User: What chemical problem does this site pose for a binder?

Expert: The target, a DUF1918 domain-containing protein from an unclassified Amycolatopsis, presents a helix crowded with arginines and acidic residues, flanked by loops and strands. A binder has to negotiate these mixed charges and the few nonpolar side chains among them. All structures and outcomes here come from computation, not experiment.

User: The target sequence is: MHAQPGDWLVVKGVRLDLPEQRGRIVATGKPDGSPPFTVRWLADDRVTTVFPGSDAVVLTETEIAEQDRKERSRFERLRALRRAKRGAHDART

The starting design, an 87-residue minibinder, is: HLPYYNLQDEDFVRRALRALAKQRPNALSSPDIEDFAAEDDPNHAVLKTKAGQFVGITRDPKTDILLFKVLDDRGLRTYPIPAKDIQ

Folding the sequences together gives this model.
């Protein structure tokens, strides 16, 4: 697994008390981009050094932005469906 | 069989957001709800805060943990909060 500073590390959640985490890779262990990675975690701004396991993937900033765009679209669809459902209910009361 | 905590209850969801804001100061720009939509499932809710953040809440009935997914301009973040911590 290789990365550059500015890439993102996404660690899959394995339990609800250990959910998916996203962190910006601020340094690599070797100049070739090999681990360990120094990561600033988005959720709490902590900085840790990690050897990524099979539960992690490296994404570019463009790839993470695309995932966020898709997730934002999913939220908007869910809210639109619930608004339509709530509107139909209000019309009946 | 139903859990003690119900995400269809908007008052409970307000308390859950305030607990999240207290325990995770970086999670929310505002804990105040602009738009709330409960599902027909007591274990899921979706809302938008007054700061424009999208929040999805999932409750696991086995562990009684609430999983908050918060999406804003910073990106998607996920926070576990035990339901017992919500007052």

Every swap is in the binder, and each step is compared with the running best. What happens with p.Glu39Asp, in a loop, plus p.Leu71Asp, in strand 4?

Expert: The pair ranks far lower, and its placement on the target becomes uncertain. Glu39 forms a salt bridge with target Arg82, while Leu71 nestles among target Asp68, Glu71, Arg72 and Phe75. An aspartate among those acids plausibly clashes in charge, though neither swap is tested alone.

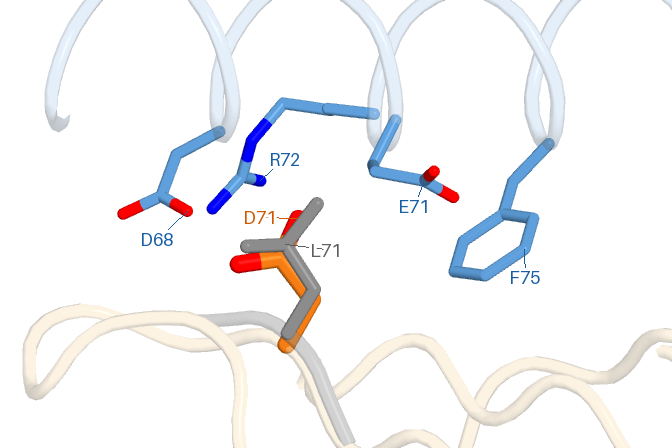
The p.Leu71Asp swap beside target Asp68, Glu71, Arg72 and Phe75, with the old side chain gray, the new one orange and target residues blue. Only one of the repeated predictions is pictured each time, with dashes for its possible hydrogen bonds; only those that persist from model to model count as bonds in the text.

User: What about p.Gly56Leu, in strand 3?

Expert: Its rank is essentially unchanged, so glycine stays. Gly56 only grazes target Phe75, whereas leucine rests against the ring. There seems to be room for the extra bulk, but no reward.

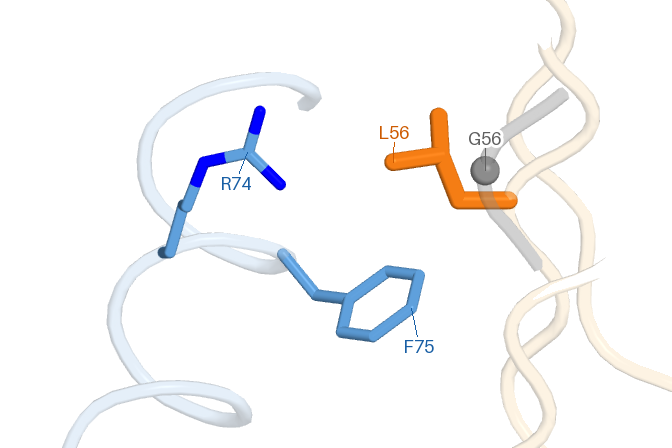
The p.Gly56Leu swap with target Arg74 and Phe75.

User: And p.Asn26Asp, in a loop?

Expert: This is a poorer predicted binder, with no dependable placement. Asn26 hydrogen-bonds to target Asp45. Aspartate has nearly the same shape, but replaces the donor amide with a negative charge, which that acid probably repels.

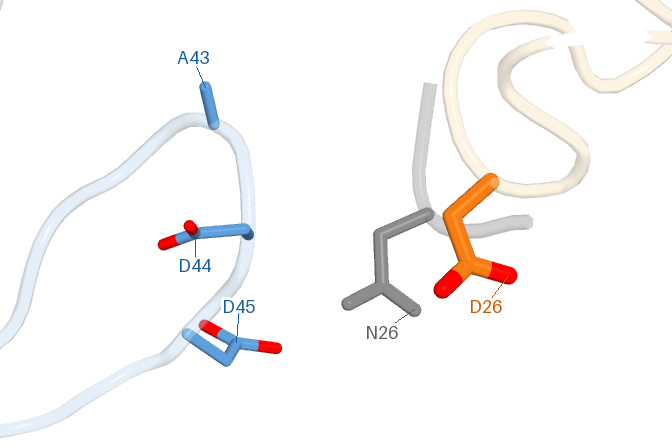
The p.Asn26Asp swap near target Ala43, Asp44 and Asp45.

User: How does p.Arg77Ser, in strand 5, fare?

Expert: It ranks lower, and the arrangement of the complex is left in doubt. Arg77 lies along target Leu42 and Ala43. Arginine's long stem can cover nonpolar groups, and serine is probably too short to do so.

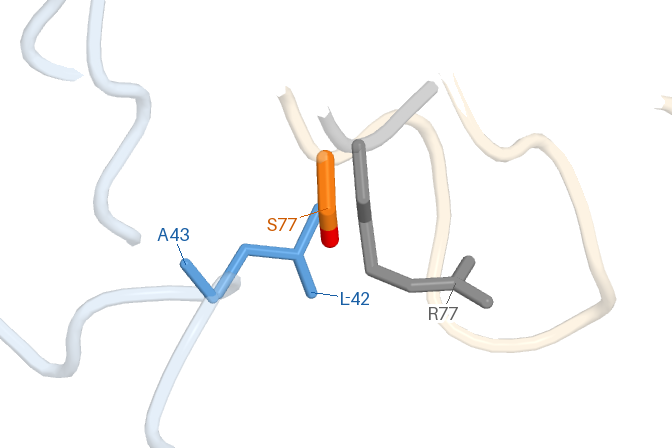
The p.Arg77Ser swap with target Leu42 and Ala43.

User: What does p.Val46Asp do in strand 2?

Expert: It makes a far poorer predicted binder that cannot be placed reliably. Val46 sits against target Phe75, Leu78, Arg79 and Arg82. Despite the nearby arginines, this spot appears to be nonpolar, and burying a carboxylate there would mean costly loss of its surrounding water.

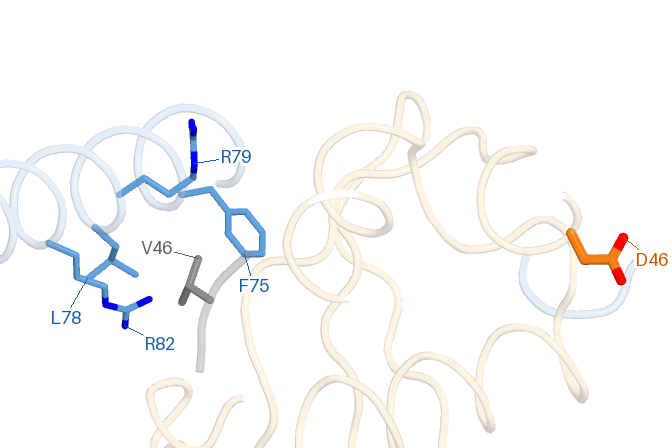
The p.Val46Asp variant laid onto the earlier design's pose, with target Phe75, Leu78, Arg79 and Arg82.

User: What about p.Lys48Leu in strand 2 with p.Phe54Tyr in strand 3?

Expert: Together they rank higher, and both enter the running best. Lys48 holds a positive charge close to target Arg79; leucine keeps the contact without the repulsion. Tyr54 preserves the ring's contacts with target Arg72, Phe75, Glu76 and Arg79, and adds a hydrogen bond to that glutamate. Either swap, or both, could account for the gain.

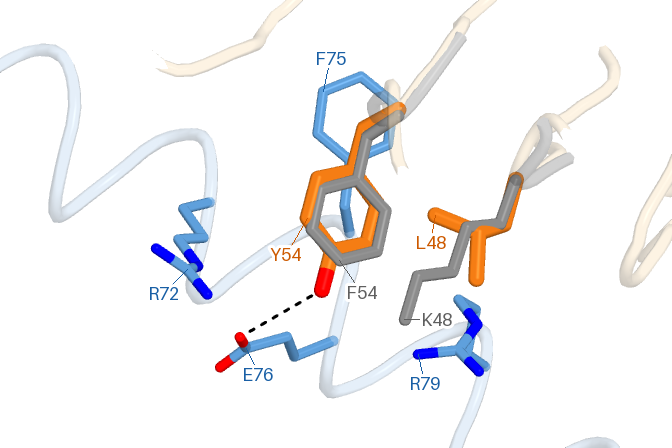
The p.Lys48Leu and p.Phe54Tyr swaps with target Arg72, Phe75, Glu76 and Arg79.

User: And p.Leu76Ile, in strand 5?

Expert: The rank holds level, so leucine remains. Both isomers touch target Arg22 and Glu71, and isoleucine also reaches target Asp68. Binder Lys69 gains a salt bridge to target Glu71 as well, but these additions bring no predicted benefit.

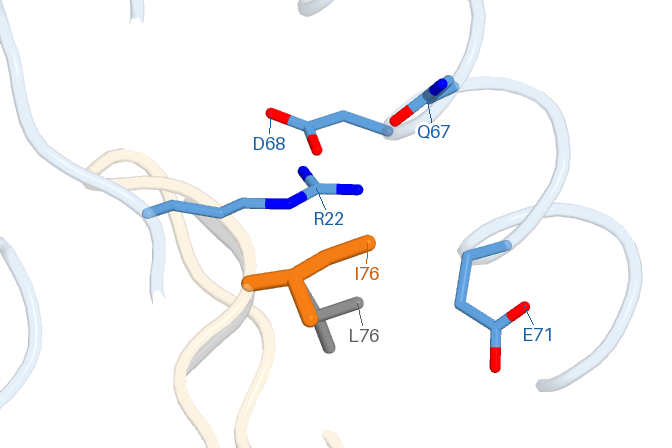
The p.Leu76Ile swap among target Arg22, Gln67, Asp68 and Glu71.

User: How does p.Leu67Lys, in strand 4, compare?

Expert: It ranks alongside the running best and is not kept. Leu67 touches target Pro19, while lysine leans on target Leu16, and binder Lys69 pairs with target Glu71. Lysine's flexible carbon chain may stand in for leucine along this loop.

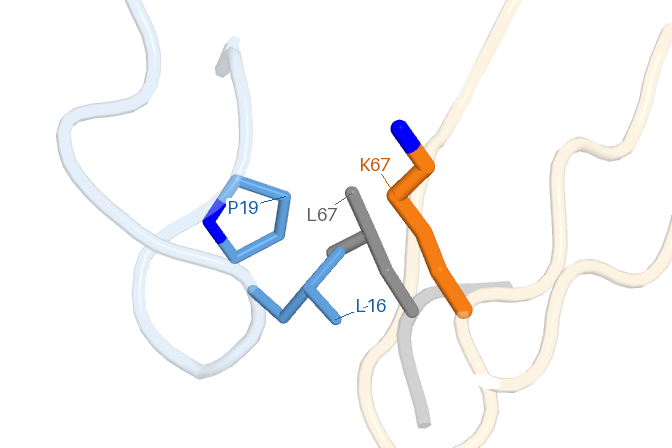
The p.Leu67Lys swap with target Leu16 and Pro19.

User: What comes of p.Glu39Gln?

Expert: A better predicted binder, so Gln39 is carried forward. In the running best, this loop glutamate pairs with target Arg74 rather than Arg82. Glutamine gives up the salt bridge and just brushes target Leu78. The contacts do not explain the gain, though exposed salt bridges often contribute little.

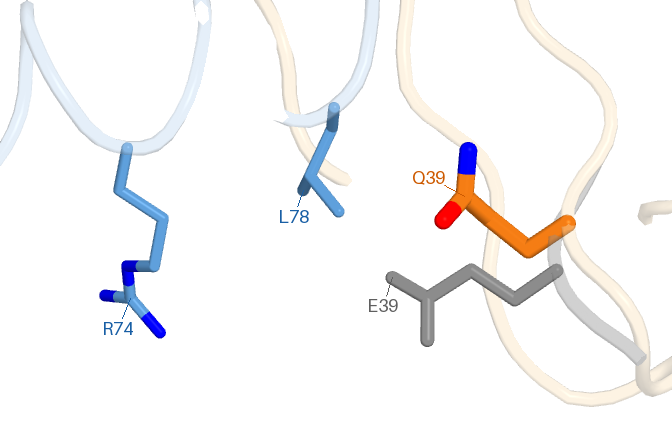
The p.Glu39Gln swap with target Arg74 and Leu78.

User: And p.Asp60Asn, in strand 3?

Expert: There is no real change in rank, and aspartate stays. Either residue touches target Leu16, so charge seems unimportant here. Elsewhere, binder Thr78 gains a hydrogen bond to the backbone of target Glu20, while binder Pro80 loses touch with target Asp17.

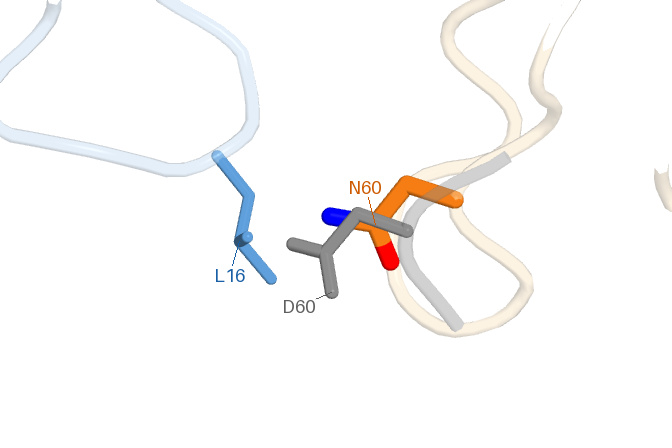
The p.Asp60Asn swap beside target Leu16.

User: What if p.Tyr54Asp is combined with p.Leu76Ile?

Expert: The combination ranks lower. Asp54 still touches target Phe75 and forms a salt bridge with target Arg79, but it lacks the ring's broad coverage and faces target Glu76 with a like charge where tyrosine offers a hydrogen bond. Ile76 behaves as it does alone, where it is neutral, so Asp54 is the likelier cause.

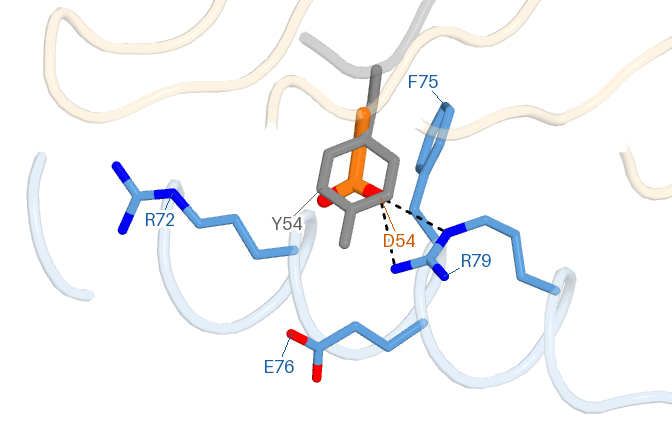
The p.Tyr54Asp swap with target Arg72, Phe75, Glu76 and Arg79.

User: How about p.Gly75Ser, in a loop, with p.Leu76Phe?

Expert: That design is a much poorer predicted binder, and its position on the target is unresolved. Gly75 lightly touches target Leu42 and Asp68, and Leu76 fits against target Arg22 and Glu71. Serine might strain the loop, or phenylalanine might crowd its neighbours; this step cannot separate the two.

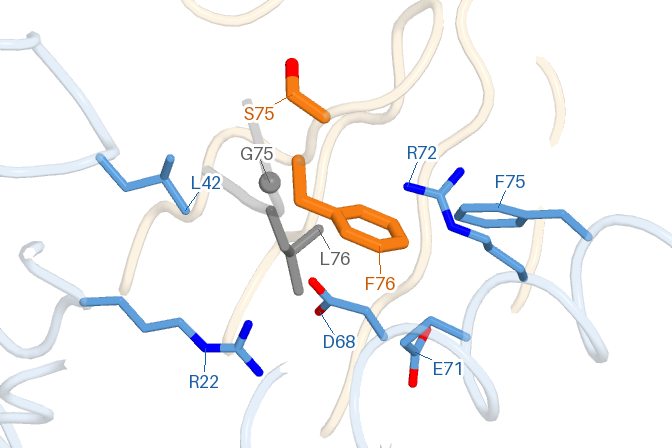
The p.Gly75Ser and p.Leu76Phe swaps with target Arg22, Leu42, Asp68, Glu71, Arg72 and Phe75.

User: And p.Gln39Tyr with p.Leu71Ile?

Expert: They rank far lower. Tyr39 makes fuller contact with target Leu78, while Ile71 keeps target Glu71, Arg72 and Phe75 but loses Asp68. Binder Leu76 also parts from target Arg22, although binder Asp72 gains a backbone hydrogen bond to target Arg72. Isoleucine's branching near the backbone may spoil the fit, but the tyrosine could equally be responsible.

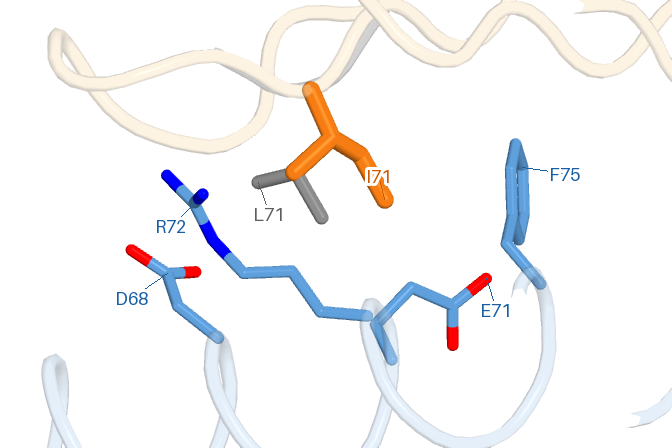
The p.Leu71Ile swap among target Asp68, Glu71, Arg72 and Phe75.

User: What does p.Leu67Trp do?

Expert: It gives a poorer predicted binder. Tryptophan touches target Pro19 just as leucine does, but binder Pro80 loses contact with target Asp17. Since lysine is tolerated here, the trouble may be the rigid bulk of the indole ring.

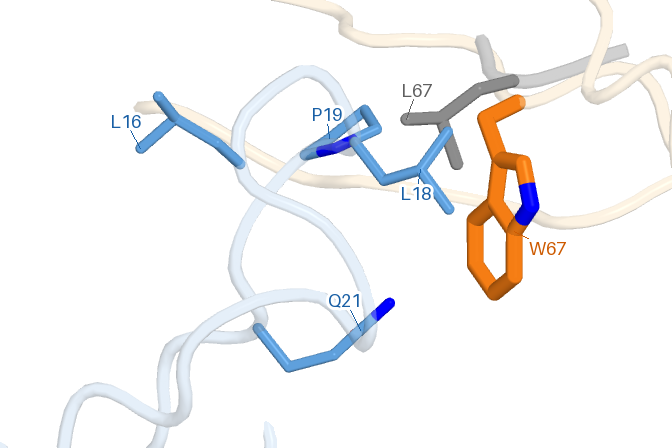
The p.Leu67Trp swap with target Leu16, Leu18, Pro19 and Gln21.

User: What about p.Tyr54Asp with p.Arg77Gln?

Expert: This pair ranks much lower. Asp54 forms salt bridges with target Arg72 and Arg79, but the ring and its hydrogen bond to target Glu76 are gone. Gln77 keeps target Leu42 and loses Ala43. Binder Tyr79 loses its hydrogen bond to that alanine's backbone, and binder Ile65 leaves target Asp17, while binder Val46 gains target Arg79. Both swaps may contribute, and the new salt bridges do not compensate.

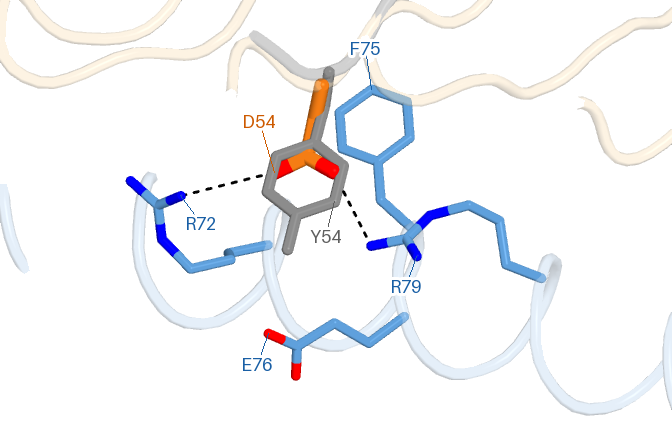
The p.Tyr54Asp swap shown against target Arg72, Phe75, Glu76 and Arg79.

User: How does p.Thr78Gln, in strand 5, turn out?

Expert: It ranks higher, and Gln78 joins the running best. Both residues rest on target Pro19. A backbone hydrogen bond to target Gln21 disappears, while binder Val46 gains contact with target Arg79. The binder may settle slightly differently, but the local contacts offer no clear explanation.

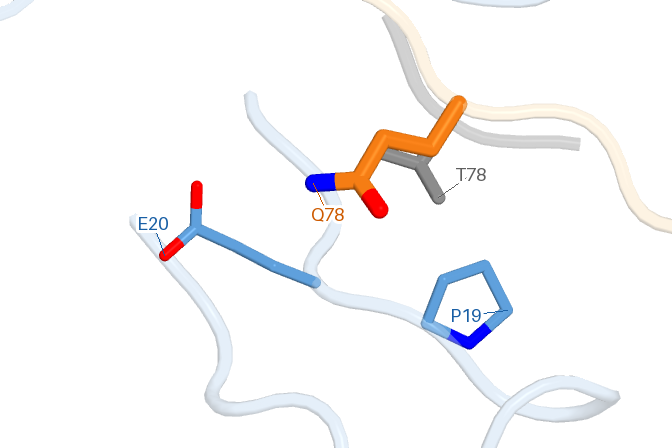
The p.Thr78Gln swap beside target Pro19 and Glu20.

User: And p.Pro80Ala, in the same strand?

Expert: The rank scarcely moves, and proline is retained. Alanine still meets target Asp17 and Pro19, so the proline ring seems dispensable. Binder Gln78 picks up a backbone hydrogen bond to target Gln21, and binder Leu67 slips away from target Leu16.

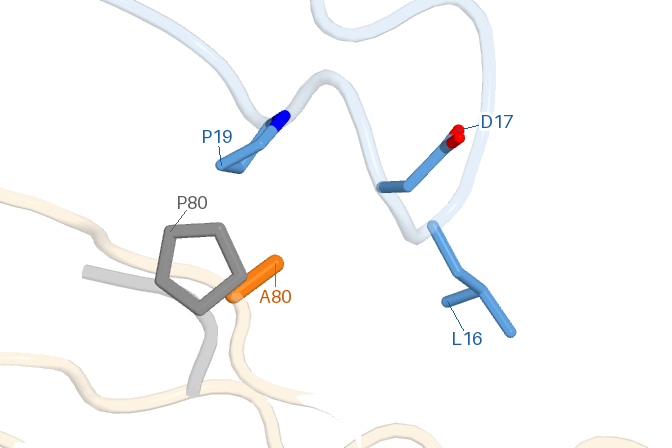
The p.Pro80Ala swap with target Leu16, Asp17 and Pro19.

User: What happens with p.Leu67Ile plus p.Arg77Trp?

Expert: The result is a far poorer predicted binder. Ile67 keeps target Pro19 but loses Leu16, while Trp77 still covers target Leu42 and Ala43. Binder Arg24 gains contacts with target Ala43 and Asp44, and binder Lys69 pairs with target Glu71. However, binder Tyr79 loses its hydrogen bond to target Ala43, binder Ile65 leaves target Leu16, and binder Val46 leaves target Arg79. This suggests a shifted interface, though neither swap can be singled out.

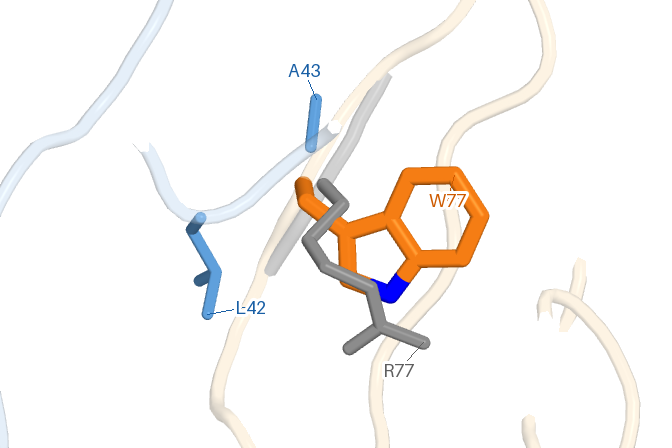
The p.Arg77Trp swap with target Leu42 and Ala43.

User: Which design is best overall?

Expert: The one carrying p.Glu39Gln, p.Lys48Leu, p.Phe54Tyr and p.Thr78Gln. It ranks far higher than the starting design, and its interface is predicted with confidence.

Its sequence is: HLPYYNLQDEDFVRRALRALAKQRPNALSSPDIEDFAAQDDPNHAVLLTKAGQYVGITRDPKTDILLFKVLDDRGLRQYPIPAKDIQ

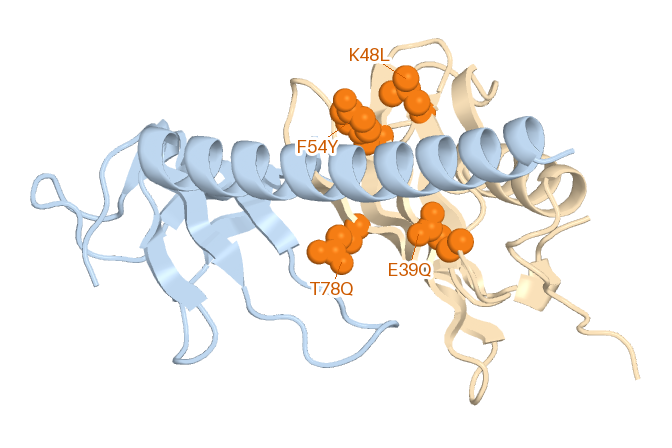
The whole final complex, with the target pale blue, the binder pale orange and side chains that differ from the start as orange spheres.

User: So what does this target want from a binder?

Expert: The predictions favor nonpolar and aromatic coverage of the helix around target Phe75, supplied by binder Val46, Tyr54 and Leu71. Tyr54 also hydrogen-bonds to target Glu76, and its companion swap, Leu48, places an uncharged side chain against target Arg79. Binder Asp35 and Asp40 form salt bridges further along the helix, though neither is tested.

Away from the helix, the predictions favor neutral Asn26 near target Asp44 and Asp45, and the long Arg77 over target Leu42 and Ala43, supported by Tyr79. Glutamine is preferred at binder positions 39 and 78, for unclear reasons. There is some latitude in the binder, which tolerates Leu56, Asn60, Lys67, Ile76 or Ala80.

The predictions argue against aspartate at binder positions 26 and 46, serine at 77 and tryptophan at 67. Paired swaps also cast doubt on aspartate at 54, replacing Leu71 and enlarging Gly75 and Leu76 together. Although the target is rich in arginine, trading a well-fitted nonpolar side chain for an acid is not predicted to pay.